The target is a DUF5659 domain-containing protein from Bacteria candidate phyla, possibly a single domain of it.

Target sequence: MTSDYYVNKYFETSDLGLAAALVTASYPIDHLDKHDNSKVKFVFSRDDGMDEIIQLYWANELKLSLLSYFNNLKMLKNRIYSNES

Starting design, a 92-residue minibinder: SSPSSSDAEEIEAIIAFLEAAIEYIERADEDGSLRELEERAETLADRLRSNPGLEEALVDFSSDFMAIIRELRRKLDEDDVDEIMDVLVDES

Predicted starting complex, target first:
């Protein structure tokens, strides 16, 4: 079965704030998982550089451009609603 | 590249978001359990008003802003957070 392969290839989060931080740090979203269930999942290709960003985000130590971060929050919020069909 | 009026508009939008969160907390927080979150949002809004367009200061503020977003999403119900976050979605 390929579940270990999927886990090693992707990182998923439903935290909008973390997803915006990763995008702001130049890690683009691979795709959104928007099943009709409830929470949107933001799916990224796994990259070792992301681990530091994730760690700093939860430690409340991550520093990024505020304007870029805000724009990426707006972009992601809009993608949740737009359903890009 | 150079600062622009769209940067000033973005800073005002961030302040408006923080003020929307403050207004919600003032209406909804009867027992004071959200007081610390309200104070953080007030402090950041005041710092943004006092230091508009200072790029170095804006980088320092980003950690505080991320923490405020995270605490709003953790402490408030999803529908209330969505109402506050609607400030982020531009209306026509």
């Amino acid at each position: 079965m390929t579940s270990d392969y999927y886990v090693n290839k992707y990182f998923e989060t439903s935290d909008l704030g973390l997803a915006a931080a990763l995008v702001t740090a130049s890690y683009p979203i691979d795709h959104l998982d928007k099943h009709d269930n409830s929470k949107v999942k933001f799916v990224f290709s796994r990259d070792d550089g992301m681990d530091e960003i994730i760690q700093l985000y939860w430690a409340n130590e991550l520093k990024l451009s505020l304007l870029s971060y805000f724009n990426n929050l707006k972009m992601l919020k809009n993608r949740i609603y737009s359903n890009e069909s | 590249s150079s600062p622009s009026s769209s940067d000033a508009e973005e800073i005002e939008a961030i302040i408006a978001f923080l003020e929307a969160a403050i207004e919600y907390i003032e209406r909804a927080d009867e027992d004071g359990s959200l007081r610390e979150l309200e104070e953080r949002a007030e402090t950041l809004a005041d710092r943004l008003r006092s230091n508009p367009g200072l790029e170095e200061a804006l980088v320092d503020f980003s950690s505080d802003f991320m923490a405020i977003i995270r605490e709003l999403r953790r402490k408030l119900d999803e529908d209330d957070v969505d109402e506050i976050m609607d400030v982020l979605v531009d209306e026509s």

The site centers on the target helix bearing L66, L67, Y69, F70, L73, K74 and K77, flanked by Y57, W58 and the loop from N60 to L64. The binder meets it with its first, third and fourth helices. All structures and binding effects here are computed predictions, not laboratory measurements.

Each mutant is built on and compared with the reference, the best design so far, which is initially the starting design. Swaps always name binder positions.

The first mutant combines I14E and L58M. Binder I14 rests against target L66 and F70, and binder L58 against target L66 and L67. Once these swaps are made, the binder is predicted to hold the target far more loosely. The glutamate keeps the same neighbors, while the methionine only grazes target L64 and L66. A charge against greasy side chains is a likely cost, though the lost leucine contacts may matter too.

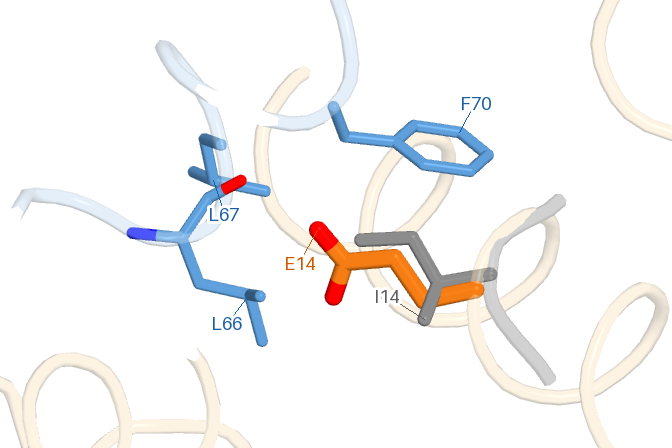
Binder swap I14E beside target L66, L67 and F70, with the old side chain gray, the new one orange and target residues blue. In every panel, a dashed line is a polar contact in that particular model; a bond that most other predictions lack is treated as absent in the text.

Next come I14V, F65L, M66F and R73K. Besides I14, these replace binder F65, which lies against target L66, Y69, F70 and L73; M66, nestled among target Y57, L62, L64 and Y69; and R73, which brushes target S14 and L16. Were the binder to take them on, the predicted result would be a large loss of binding. No reliable bound arrangement emerges. Shrinking two central side chains while enlarging another may spoil the fit.

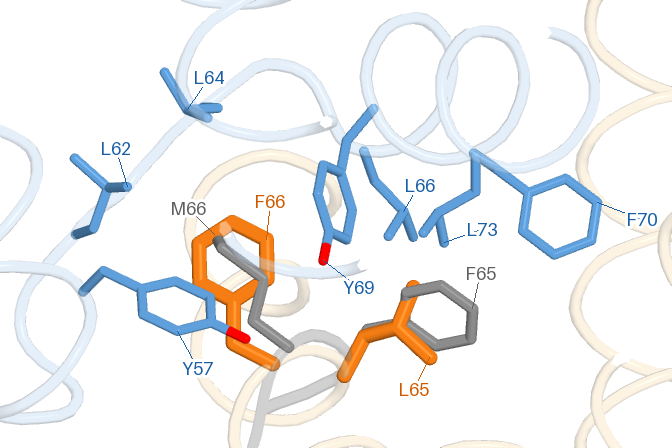
Binder swaps M66F and F65L with target Y57, L62, L64, L66, Y69, F70 and L73.

Another mutant carries M66I, L72V, D82K and S92Q. Binder M66 occupies its hydrophobic pocket, D82 forms a salt bridge with target K77, and L72 and S92 make no lasting contact. On the binder, this set puts predicted binding up, and the mutant becomes the reference. The isoleucine keeps the same pocket neighbors, and the lysine trades the bridge for a light touch on target Y81. Binder R73 gains a salt bridge to target D15 and a hydrogen bond to the target's S14 backbone. The less flexible isoleucine may seat the helix better, but no swap is isolated.

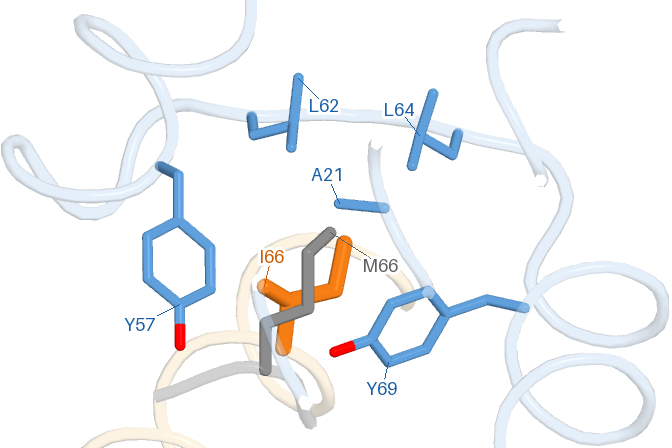
Binder swap M66I among target Y57, L62, L64 and Y69.

A13I, R40S, V59W and L88A come together. Binder A13 touches target F70, R40 skims target N60, V59 leans on target K63, and L88 covers target F70, L73 and K74. With these swaps, predicted affinity falls. The isoleucine stays on target F70, the serine makes no lasting contact, and the tryptophan extends to target L64 and S65. The alanine hardly reaches target F70, and binder E10 loses its salt bridge to target K74. Uncovering the hydrophobic patch under L88 plausibly outweighs the added contact.

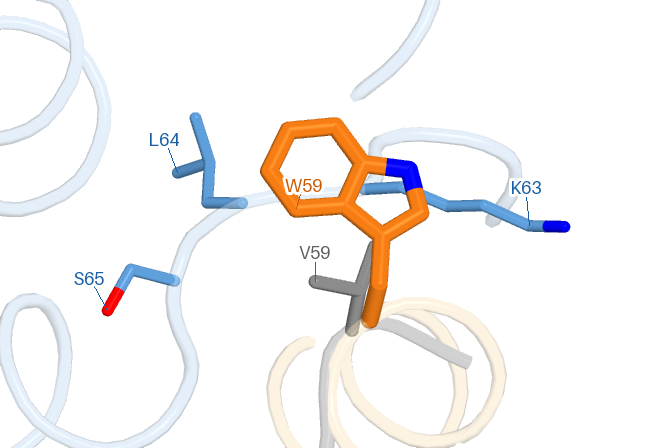
Binder swap V59W beside target K63, L64 and S65.

The following mutant pairs E10T with V81K. Binder E10 is bridged to target K74, while V81 has no regular target partner. The predicted effect on binding is unfavorable. The threonine touches target L67 and F70 and hydrogen-bonds to target N71, and the lysine finds no partner. Elsewhere, binder F17, V59 and F65 come away from target F70, K63 and L73, respectively. The missing bridge could contribute, but so could a disturbance of the binder's own helices by V81K.

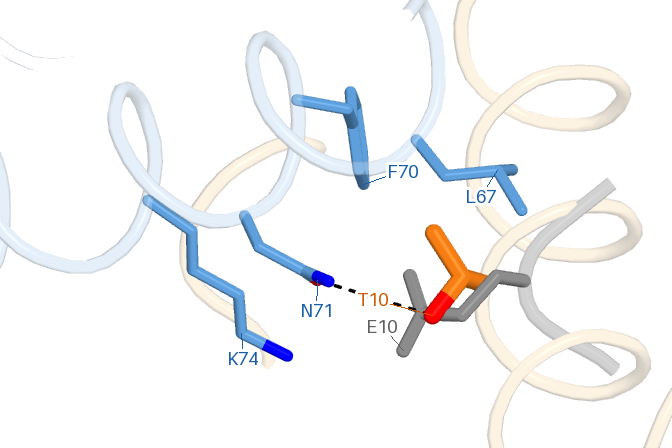
Binder swap E10T near target L67, F70, N71 and K74.

I11F, F17N, S62A and L88Q form the next set. Binder I11 grazes target L67, and F17 and L88 both meet target F70. Binder S62 sits against target L64 and L66, hydrogen-bonding to the backbone of the former. With these in place, modelled binding is much weaker than for the reference, and the binder's placement is uncertain. Polar amides probably suit the target's aromatic ring poorly, and alanine lacks the hydroxyl that serine offers the loop.

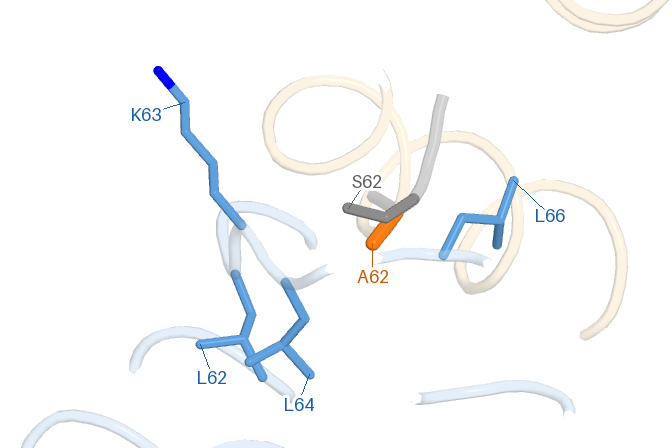
Binder swap S62A with target L62, K63, L64 and L66.

Then come I14Y, A67D, R70D and V89I. Binder I14 meets target L66 and F70, A67 meets target N60, and V89 meets target K77 and Y81. Binder R70 lies along target Y57 and W58, hydrogen-bonding to the target's W58 backbone and N60. Once they are introduced, the binder is expected to bind far more loosely. No dependable complex forms to show why. Aspartate is probably too short to replace arginine across the aromatic rings, and tyrosine may crowd position 14.

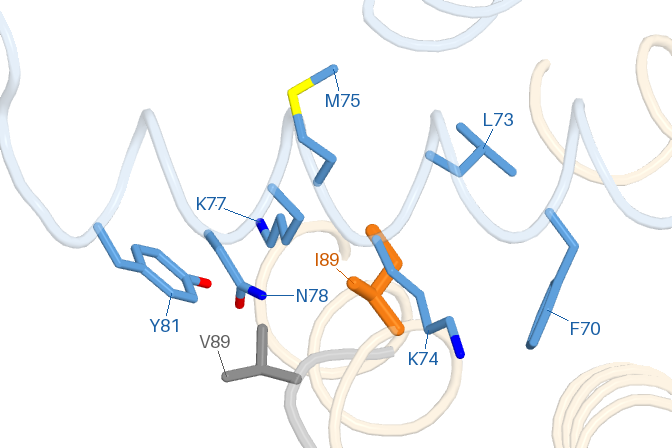
Binder swap V89I, laid onto the earlier design's pose, near target K74, K77, N78 and Y81.

A13G and V89F alter the binder's alanine on target F70 and its valine on target K77 and Y81. Were the binder to adopt both, the computed result would be a loss of binding. The glycine scarcely reaches target F70, while the phenylalanine spreads over target F70, K74 and K77. Binder F17 leaves target F70, and binder E10 loses its bridge. The new ring may displace its neighbors, and glycine tends to loosen a helix.

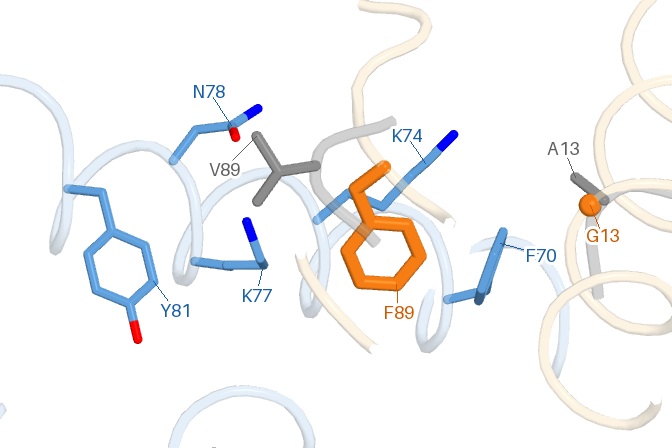
Binder swaps V89F and A13G with target F70, K74, K77, N78 and Y81.

The next mutant has E10K, F61M, S63A and I66S. Binder E10 pairs with target K74, F61 brushes target L66, S63 skims the target loop, and I66 fills the pocket. This set sends predicted binding sharply down. The lysine lies against target L67, F70 and N71, the methionine loses touch, and the alanine still skims the loop. Of the pocket residues, the serine reaches only target Y69, and binder F17 and F65 both leave target F70. An underfilled pocket is a likely cause, perhaps compounded by the charge reversal near target K74.

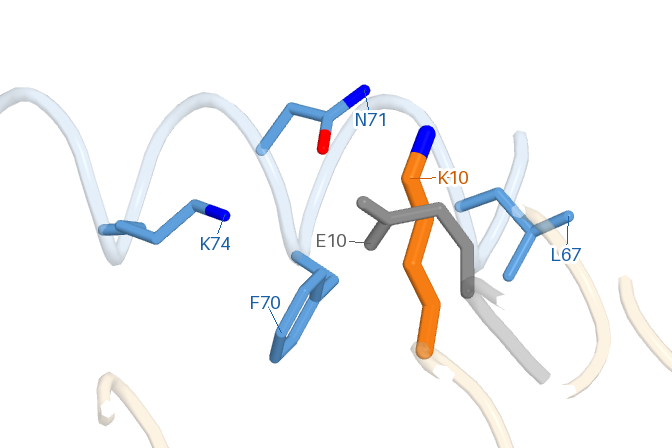
Binder swap E10K near target L67, F70, N71 and K74.

V59Y and S63A change the binder's valine on target K63 and its serine beside the target's N60 to K63 stretch. With this pair, predicted affinity stays about where it was, and the reference is kept. The tyrosine adds target L64, the alanine remains a glancing contact, and binder L58 leaves target L66. Both positions seem tolerant, which suggests S63A contributes little to the previous mutant's loss.

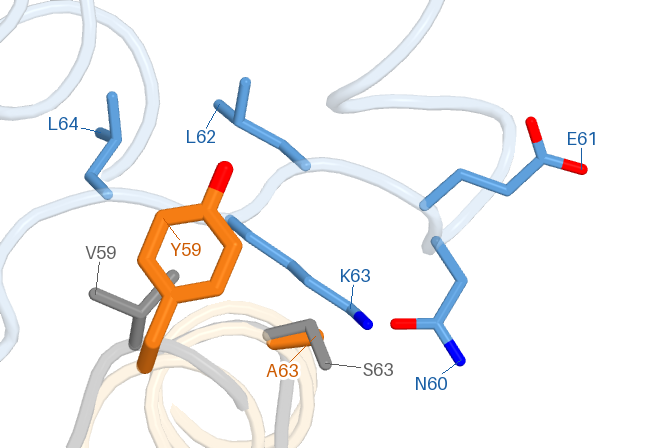
Binder swaps V59Y and S63A along the target loop from N60 to L64.

E10Y, R40A, L58A and L88R are tried together. Binder E10 bridges to target K74, R40 grazes target N60, L58 touches target L66, and L88 spans target F70, L73 and K74. The computed effect on binding is strongly unfavorable. The tyrosine only skims target L67 and N71, and position 58 keeps its contact, but positions 40 and 88 lose theirs. Binder M85 and V89 leave target K77, and binder R73 loses its bridge. Arginine beside the target's lysines may push the fourth helix away.

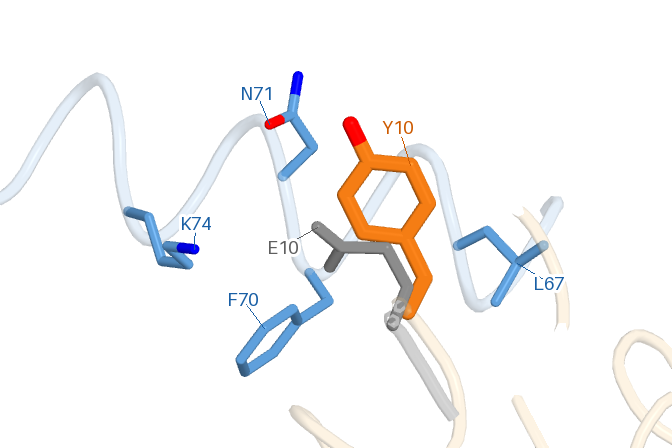
Binder swap E10Y beside target L67, F70, N71 and K74.

R73E and R74Q replace neighboring arginines. Binder R73 bonds to target D15 and the target's S14 backbone, whereas R74 has no lasting partner. With both in place, predicted binding is stronger, and this mutant becomes the reference. The glutamine settles against target W58. The glutamate touches target D15 and L16 and hydrogen-bonds to the backbone of target L16 and G17. These residues begin a helix, where free backbone NH groups welcome a carboxylate. That may outweigh the like charge of nearby target D15, although the glutamine could share the credit.

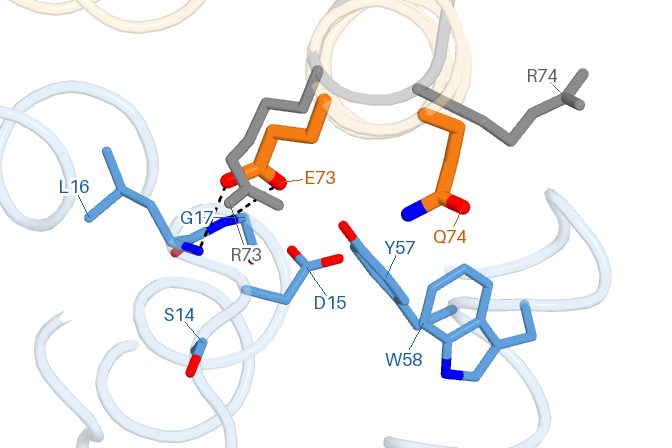
Binder swaps R73E and R74Q with target S14, D15, L16, G17, Y57 and W58.

A13S, V59Y, R70K and D86N follow. Binder A13 touches target F70, V59 touches target K63, R70 engages target Y57, W58 and N60, and D86 now forms a salt bridge with target K77. Once these swaps are made, the binder is predicted to bind much as before, so the reference stands. The serine and lysine preserve the old contacts, and the tyrosine again adds target L64. The asparagine gives up the bridge, and binder M85 also leaves target K77. Lysine apparently has the reach to stand in for arginine.

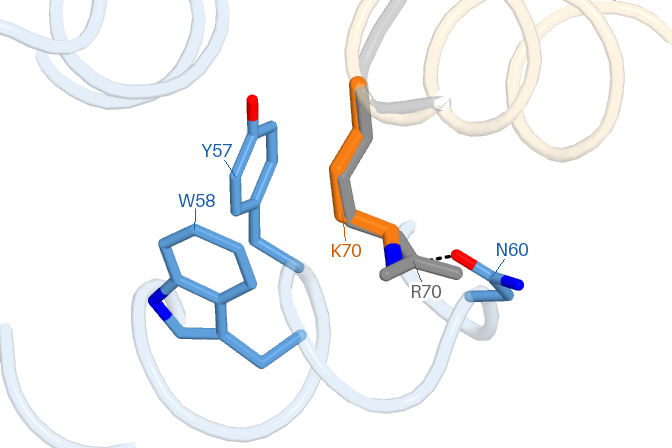
Binder swap R70K against target Y57, W58 and N60.

Another mutant joins D86N to V89F. Binder D86 pairs with target K77, and V89 touches target K77 and N78. Were the binder to carry both, the expected result would be a loss of binding. The asparagine hydrogen-bonds to target K77 and the phenylalanine keeps the valine's neighbors, but binder S63 and Q74 leave target K63 and W58. Since D86N also appears in a neutral mutant and V89F only in weaker ones, the bulky ring is the likelier cause.

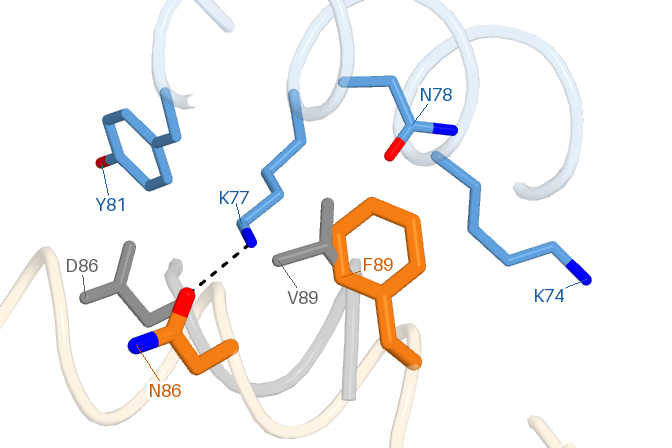
Binder swaps V89F and D86N near target K74, K77, N78 and Y81.

V59Y is next paired with M85Y. Binder V59 rests on target K63, and M85 on target L16 and K77. This pair takes predicted binding down. Both tyrosines keep those partners, with position 59 adding target L64, but binder E73 loses its hydrogen bonds to the target's L16 and G17 backbone. V59Y is tolerated elsewhere, so suspicion falls on M85Y, whose rigid ring may crowd the glutamate's site.

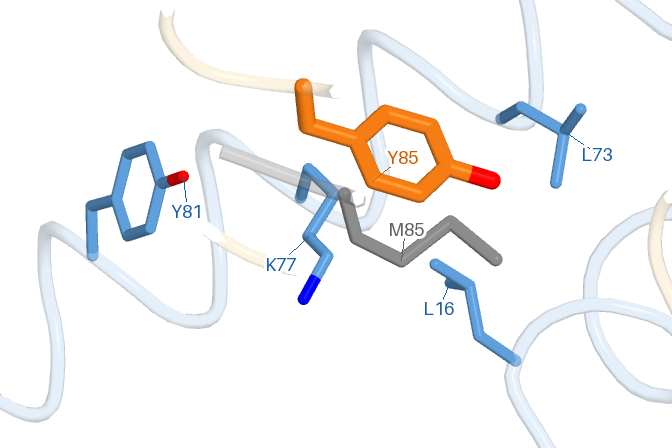
Binder swap M85Y among target L16, L73, K77 and Y81.

I66F and E71R change the binder's pocket-filling isoleucine and a glutamate that just brushes target N60. With them, predicted affinity falls steeply, and no trustworthy placement is found. The earlier mutant with phenylalanine at position 66 behaves the same way, suggesting that the pocket cannot accommodate the ring, though neither tests it alone.

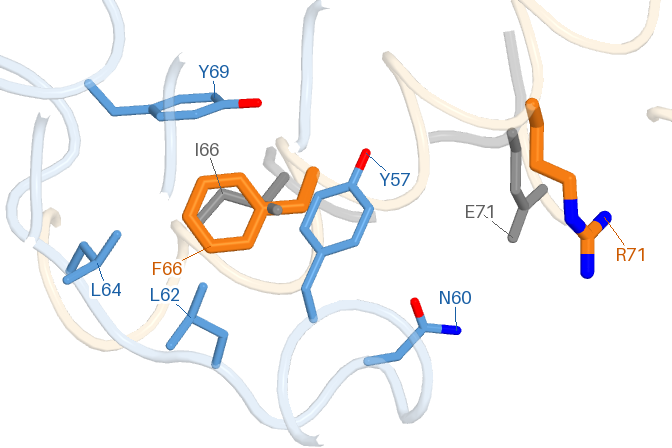
Binder swaps I66F and E71R with target Y57, N60, L62, L64 and Y69.

D7E and E10T act on the first helix. Binder D7 touches target L67, while E10 in this reference only grazes target L67 and N71. The predicted effect on binding is neutral, and the reference is unchanged. Both new residues rest on target L67. With no bridge to target K74 left to lose, E10T may cost little here, or V81K may explain the earlier loss.

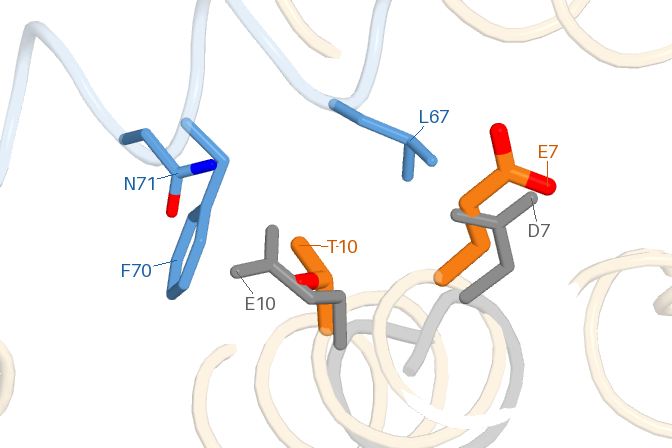
Binder swaps E10T and D7E near target L67, F70 and N71.

The best design overall carries M66I, L72V, R73E, R74Q, D82K and S92Q. It is predicted to bind far better than the starting design, with a confidently modelled interface.

Final sequence: SSPSSSDAEEIEAIIAFLEAAIEYIERADEDGSLRELEERAETLADRLRSNPGLEEALVDFSSDFIAIIREVEQKLDEDDVKEIMDVLVDEQ

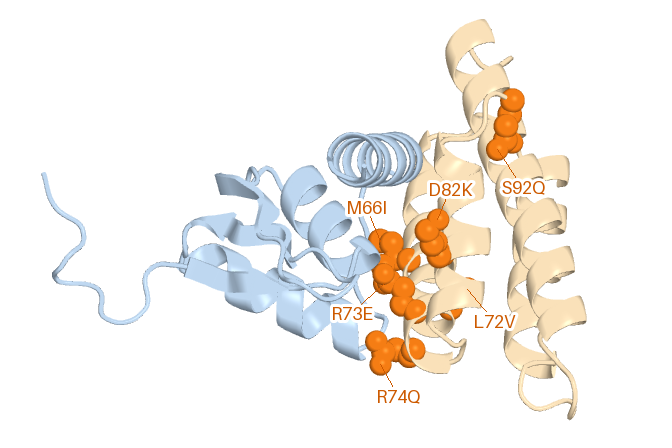
The final complex, with the target pale blue, the binder pale orange and side chains that differ from the start as orange spheres.

The predictions favor a hydrophobic center fitted closely to the target, though most lessons rest on combined swaps. Binder I14, F17, F65, I69 and L88 cover the target's L66, F70 and L73 patch. Position 66 suits a medium aliphatic side chain, such as isoleucine, among target Y57, L62, L64 and Y69.

Around that center, they favor serine at binder position 62 for the target's L64 backbone, and a long basic residue at 70 along target Y57 and W58. Glutamate at 73 caps the target helix at L16 and G17, accompanied by glutamine at 74 on target W58. Binder positions 59 and 63 allow some variation, and the salt bridges to target K74 and K77 appear dispensable.

They argue against charged, polar or undersized replacements at binder positions 14 and 88, serine at 66, and aromatic rings at 66, 85 and 89.